The target was large ribosomal subunit protein uL23 from Candidatus Micrarchaeota.

Target sequence: MSILMYPIGTEKAITEISKDNMITYVVDLDSTKYEIKKEFEKQFNVKVDKVRVINTPKNKKHAFIKLKKEFNASDVAMKLKLV

Starting minibinder: SREAREAEARRRLEGVLAELEALRAEVAAYERRYAGDPEKARVLAKVRETVDVQISTIRNALERRNYERVDFYDTKYRASVRELRAKIRAVERR

A model of the two together, with the target as the first chain:
Amino acid sequence: MSILMYPIGTEKAITEISKDNMITYVVDLDSTKYEIKKEFEKQFNVKVDKVRVINTPKNKKHAFIKLKKEFNASDVAMKLKLV
Amino acid sequence: SREAREAEARRRLEGVLAELEALRAEVAAYERRYAGDPEKARVLAKVRETVDVQISTIRNALERRNYERVDFYDTKYRASVRELRAKIRAVERR
């Protein structure tokens, strides 16, 4: 069972793909930034620059996953059919 | 009833998964057939990567009993299967 639950496809999150080279995910509540980085790198064969996390009022954890410059978040988004 | 709706949602996700797994088997067969052709192999590898991501996404949804996105997967991932199948078939020379 992967800690990466599903990507967020809101208009704001989609804009951030091209603007910030970033994919936003709903992740397991018990996951750490390091685990999220490693799981994302493994699943998409990319390198992650930075992960930020927040807990939402609905008891979910959102991860904001910025890729290193040599990788394109738009390609990941296409595989997920976000775009 | 809620139980009936969830059973239907699970069945729809399992259907999407079955289509993706069938496509993955086709890709594997093409990869074996065209292993000696680097250009074709590169295209097939990209298709396999996409299929693997989509399979993992559906499997995780089923395992977590997360049915929030069933309509999305039923529409977008089935369309993706059709598009990718056409792409791998275009790999072979006619």

All structures here were predicted, and every verdict on binding was computed from those models rather than measured.

The first round changed two binder loop residues, asparagine 66 to threonine and arginine 69 to tyrosine. Asn66 had grazed the target's Met5 and Tyr6, while Arg69 lay against Tyr6. The result was a predicted gain, and this became the best design so far. Both new side chains packed on Tyr6, and the binder's Tyr77 reached the target's Leu80, although its Lys76 left Lys81. Better cover for the Tyr6 ring may have helped, but neither substitution could be credited alone.

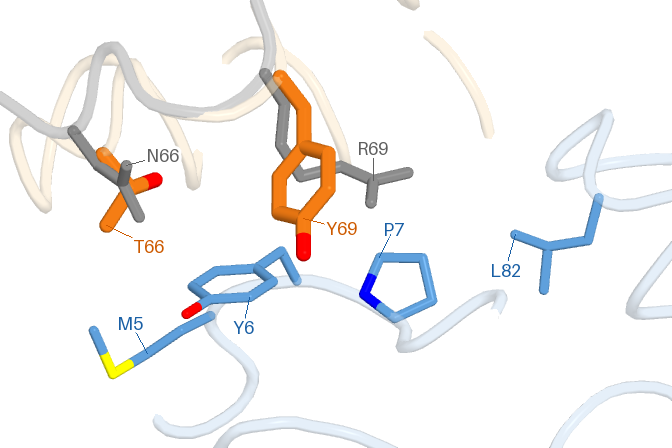
Arginine 69 to tyrosine and asparagine 66 to threonine near the target's Met5, Tyr6, Pro7 and Leu82, with old side chains gray, new ones orange and target residues blue. Throughout, dashed lines are the polar contacts of just the one model drawn; the discussion ignores those that don't recur across predictions.

Round two changed serine 56 to alanine in the binder's second helix, where the serine rested on the target's Gln43. This was expected to hurt. Alanine hardly reached Gln43, and the binder's Asn60 lost a hydrogen bond to the target's Ser2, suggesting that the hydroxyl supported this polar patch.

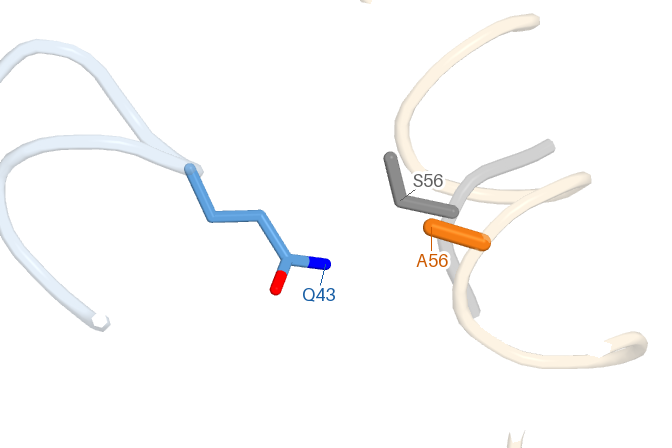
Serine 56 to alanine beside the target's Gln43.

Next came threonine 50 to glutamine with arginine 64 to isoleucine. Thr50 packed on the target's Lys79. Arg64 lay against Met1, Met5 and Asp28, formed a salt bridge with Asp28 and hydrogen-bonded to the Ser2 backbone. A large loss was predicted, and the pair was dropped. No reliable pose emerged. Isoleucine cannot make arginine's polar bonds, though Gln50 may have contributed too.

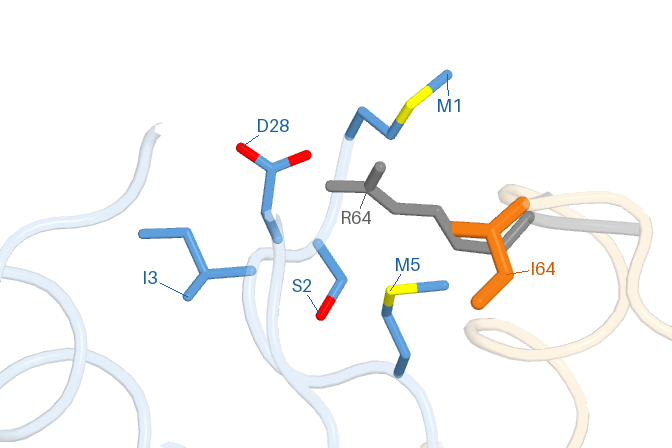
Arginine 64 to isoleucine, overlaid on the earlier pose, near the target's Met1, Ser2, Met5 and Asp28.

Round four combined serine 56 to threonine with glutamate 63 to arginine. Ser56 touched the target's Gln43, while Glu63 packed on Met1 and hydrogen-bonded to the backbone of Met1 and Ser2. The predicted effect was negative. Threonine kept the Gln43 contact, but arginine only brushed Ser2. Losing glutamate's hold on the start of the target chain was a plausible cause, though it was not tested alone.

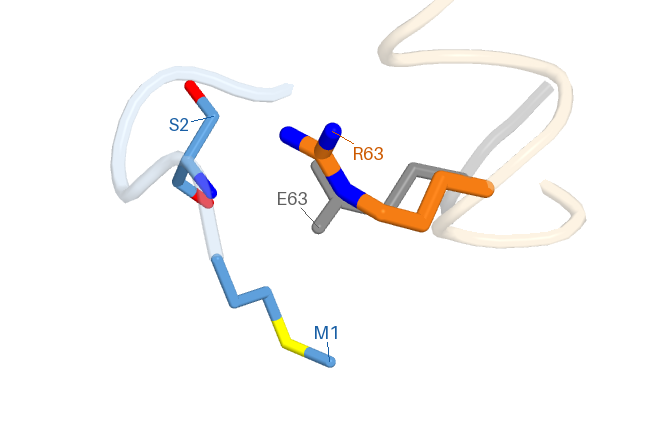
Glutamate 63 to arginine beside the target's Met1 and Ser2.

Round five changed valine 53 to lysine and threonine 57 to glutamate, both in the second helix. Val53 nestled against the target's Phe44, Lys79 and Leu80, and Thr57 lightly touched Gln43 and Leu80. The pair was expected to reduce affinity sharply. The binder could not be placed with confidence, perhaps because two charges had entered a largely hydrophobic patch.

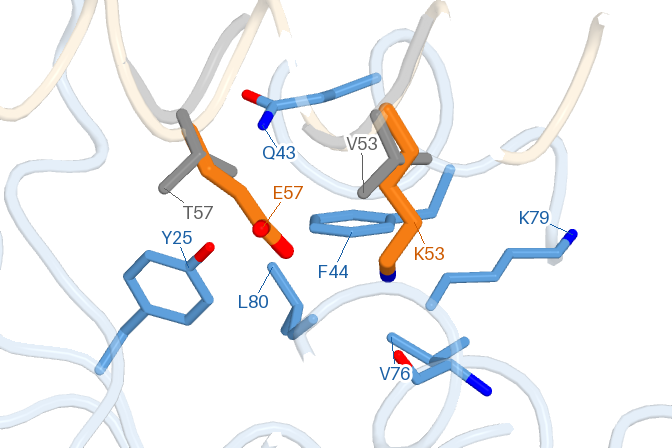
Valine 53 to lysine and threonine 57 to glutamate, overlaid on the earlier pose, near the target's Gln43, Phe44, Lys79 and Leu80.

Round six made one substitution, arginine 64 to valine, at the residue spanning the target's Met1, Ser2, Met5 and Asp28. It brought a predicted loss. Valine still packed on both methionines, but the salt bridge and backbone hydrogen bond disappeared, as did the bond from the binder's Glu68 to the target's Tyr6. Hydrophobic contact alone apparently could not replace arginine's polar tip.

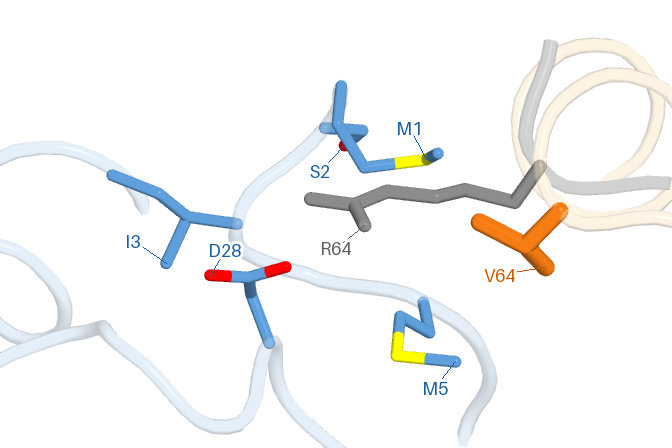
Arginine 64 to valine near the target's Met1, Ser2, Met5 and Asp28.

Round seven paired glutamate 49 to tryptophan with threonine 66 to tyrosine. Glu49, in the second helix, formed a salt bridge with the target's Lys79, and Thr66 sat against Tyr6. This was expected to hurt badly. The model gave no dependable arrangement, and either the missing charge pair or the added bulk could have been responsible.

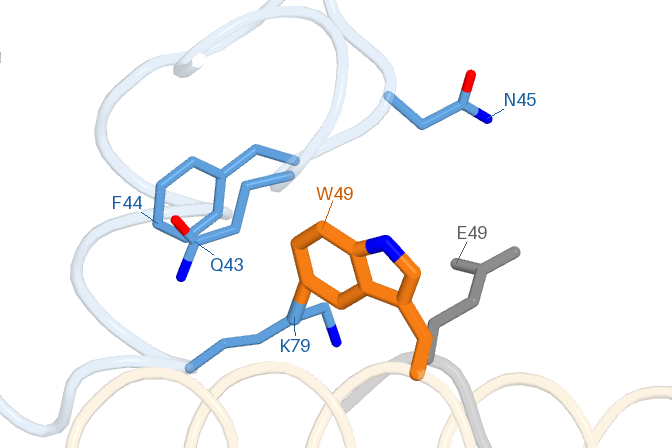
Glutamate 49 to tryptophan near the target's Gln43, Phe44, Asn45 and Lys79.

In round eight, glutamate 49 to arginine altered the same partner of the target's Lys79, this time alone. The predicted effect was strongly negative. Again the pose was uncertain. A positive charge now replaced the acid facing the lysine, and both variants at this position were consistent with a need for that salt bridge.

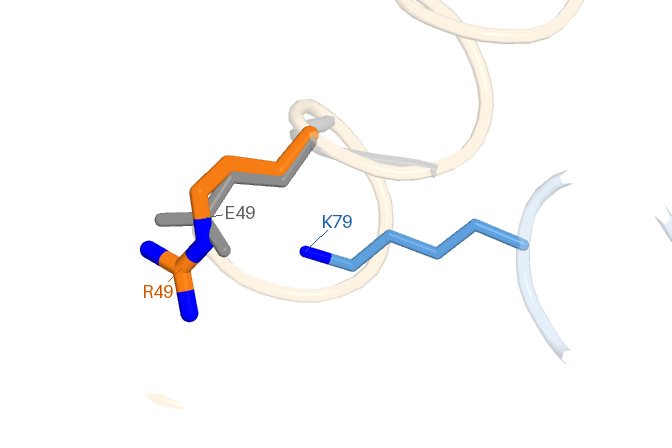
Glutamate 49 to arginine, overlaid on the earlier pose, beside the target's Lys79.

Round nine moved to the binder's third helix with serine 80 to leucine and glutamate 83 to arginine. Both old residues met the target's Lys81, the serine by packing and the glutamate through a salt bridge. The outcome was a large predicted loss. No convincing complex formed in the model. Arginine might have repelled Lys81, or leucine crowded it.

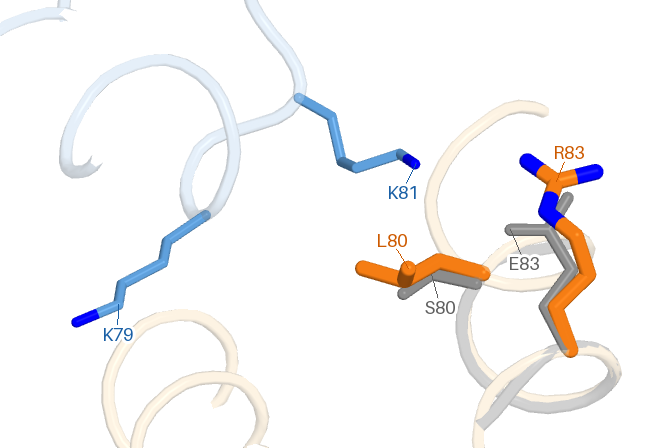
Serine 80 to leucine and glutamate 83 to arginine, overlaid on the earlier pose, near the target's Lys79 and Lys81.

Round ten tried valine 53 to phenylalanine, at the contact with the target's Phe44, Lys79 and Leu80. Affinity was expected to fall steeply. The binder had no well-defined placement, which suggested that the ring, though hydrophobic, was too large for the space.

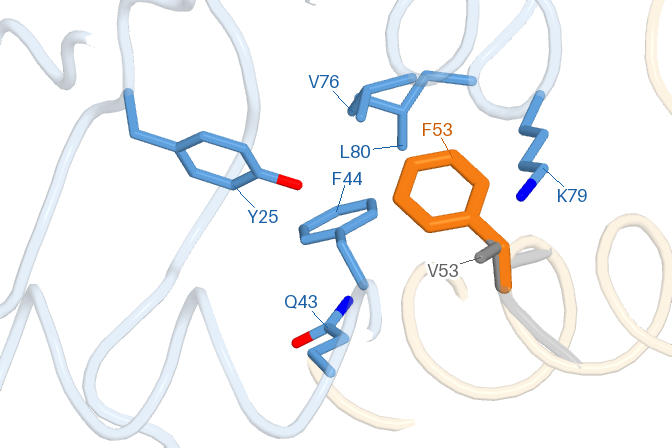
Valine 53 to phenylalanine, overlaid on the earlier pose, near the target's Phe44, Lys79 and Leu80.

Round eleven changed asparagine 60 to valine and phenylalanine 72 to glutamate. Asn60, in the second helix, hydrogen-bonded to the target's Ser2 and the Leu4 backbone, while Phe72, in the third, lay on Lys81. A large predicted loss followed. Valine packed on Met5 without those bonds, and Glu72 found no stable partner. The binder's Glu68 also lost its bonds to the target's Tyr6 and Lys60. New hydrogen bonds from the binder's Ser56 and Lys76 apparently did not compensate, and the blame could not be divided.

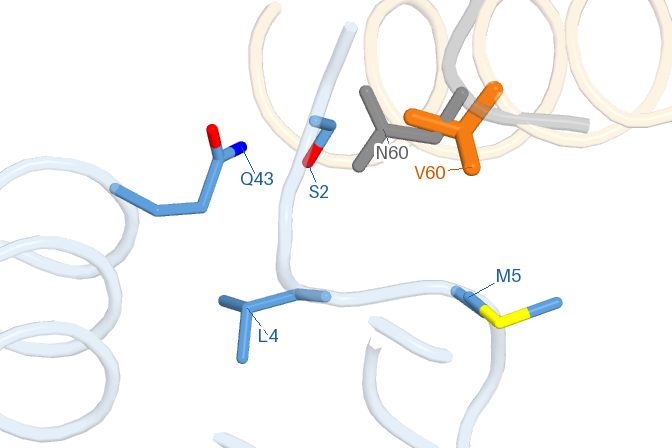
Asparagine 60 to valine near the target's Ser2, Leu4, Met5 and Gln43.

Round twelve took valine 53 to alanine, shortening the side chain that touched the target's Phe44, Lys79 and Leu80. This was expected to hurt greatly. Alanine reached only Phe44, and the binder's Asn60 lost its hydrogen bond to Ser2. Together with the phenylalanine result, this implied a site closely fitted to valine's size.

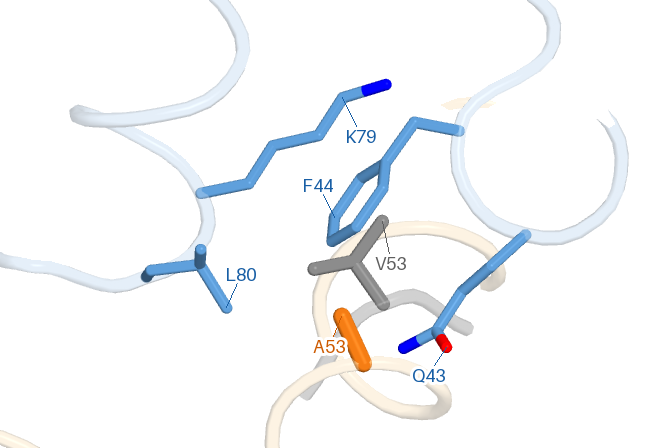
Valine 53 to alanine near the target's Gln43, Phe44, Lys79 and Leu80.

Round thirteen changed glutamate 83 to isoleucine, at the salt bridge with the target's Lys81. The predicted effect was strongly negative. Isoleucine made no lasting contact with the target. With nothing else substituted, this pointed to the value of the charge pair, in keeping with round nine.

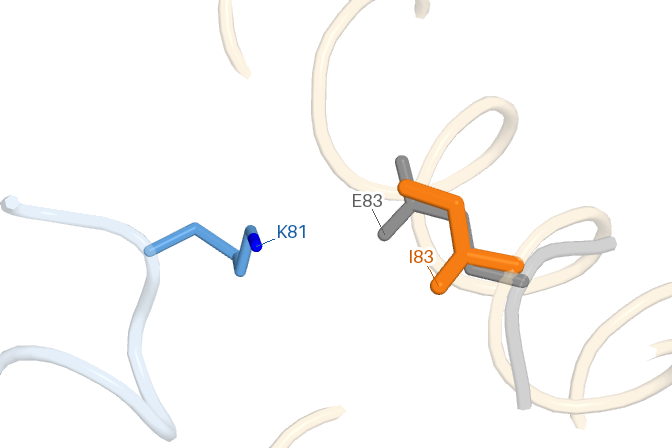
Glutamate 83 to isoleucine beside the target's Lys81.

Round fourteen changed arginine 94 to glutamine at the binder's C-terminus, which had no consistent contact with the target. It was expected to help, and the variant became the best design so far. Glutamine also stayed clear of the target, so the contacts did not explain the gain.

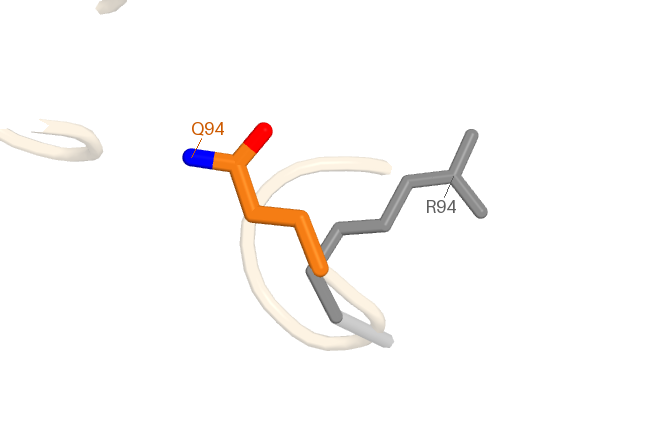
Arginine 94 to glutamine, with no target residue close enough to be drawn.

Round fifteen combined threonine 66 to phenylalanine with glutamate 68 to tryptophan in the binder's loop. Thr66 packed on the target's Tyr6, and Glu68 hydrogen-bonded to Tyr6 and paired with Lys60. The combination was expected to reduce affinity greatly and was discarded. No trustworthy pose was found. Two large rings may have crowded the loop, and tryptophan could not keep the salt bridge.

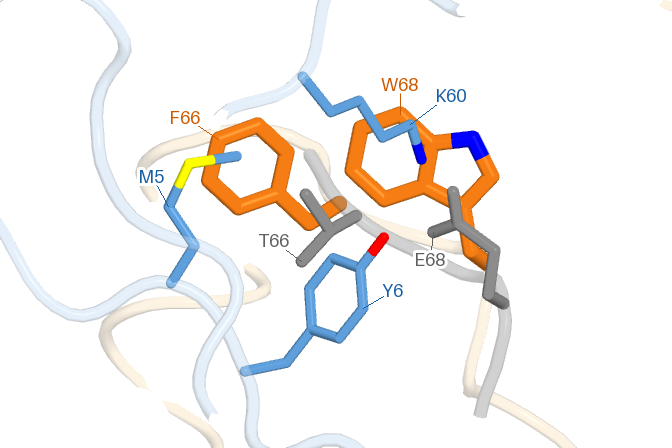
Threonine 66 to phenylalanine and glutamate 68 to tryptophan near the target's Met5, Tyr6 and Lys60.

Round sixteen changed tyrosine 69 to methionine, where the binder's ring rested on the target's Tyr6. The result was a large predicted gain, and it was kept. Methionine maintained that contact, while the binder's Glu68 now packed on Tyr6 and its Phe72 reached the target's Leu82. A flexible, uncharged side chain may have let its neighbors settle closer.

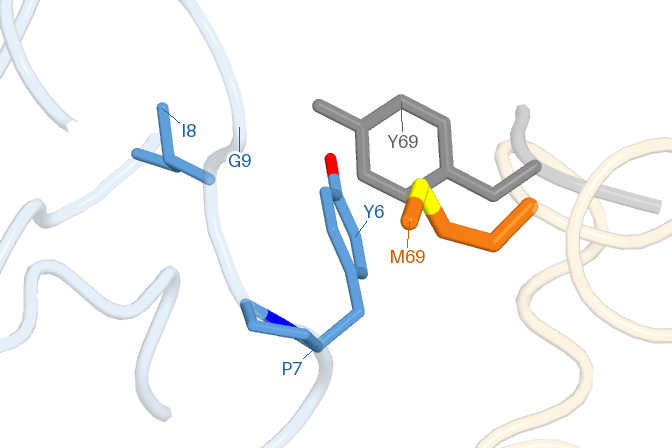
Tyrosine 69 to methionine near the target's Tyr6, Pro7, Ile8 and Gly9.

That design was the best overall, carrying asparagine 66 to threonine, arginine 69 to methionine and arginine 94 to glutamine. It had a confidently modelled interface and a large predicted gain over the start.

Final sequence: SREAREAEARRRLEGVLAELEALRAEVAAYERRYAGDPEKARVLAKVRETVDVQISTIRNALERRTYEMVDFYDTKYRASVRELRAKIRAVERQ

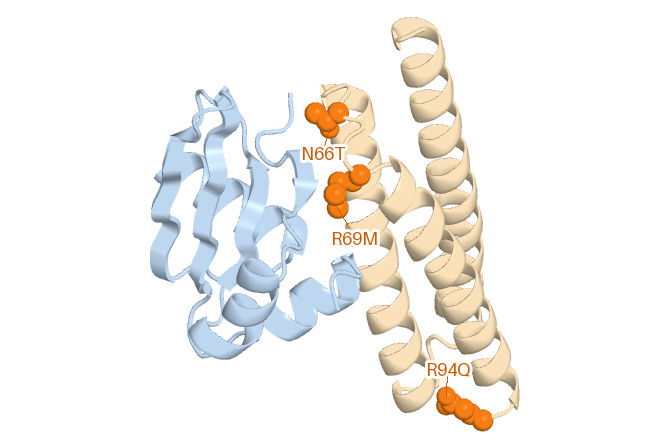
The final complex, with the target pale blue, the binder pale orange and side chains that differ from the start as orange spheres.

For this target, the predictions favored acids at binder positions 49 and 83, facing the target's Lys79 and Lys81, and a compact hydrophobic valine at 53 against Phe44, Lys79 and Leu80. They favored a small polar serine at 56 beside Gln43, arginine at 64 to reach Asp28 and the Ser2 backbone, and flexible methionine at 69 on Tyr6.

Evidence from paired substitutions, which was less certain, supported keeping the binder's Asn60 and Glu63 for hydrogen bonds to the start of the target chain, a small Thr66 on Tyr6, Glu68 opposite Lys60, and Phe72 on Lys81. The changes to avoid, by these predictions, were removing or reversing the salt bridges, making position 53 larger or smaller, and trading hydrogen-bonding side chains for purely hydrophobic ones. Large rings at 66 and 68 also appeared only in designs expected to bind far more weakly.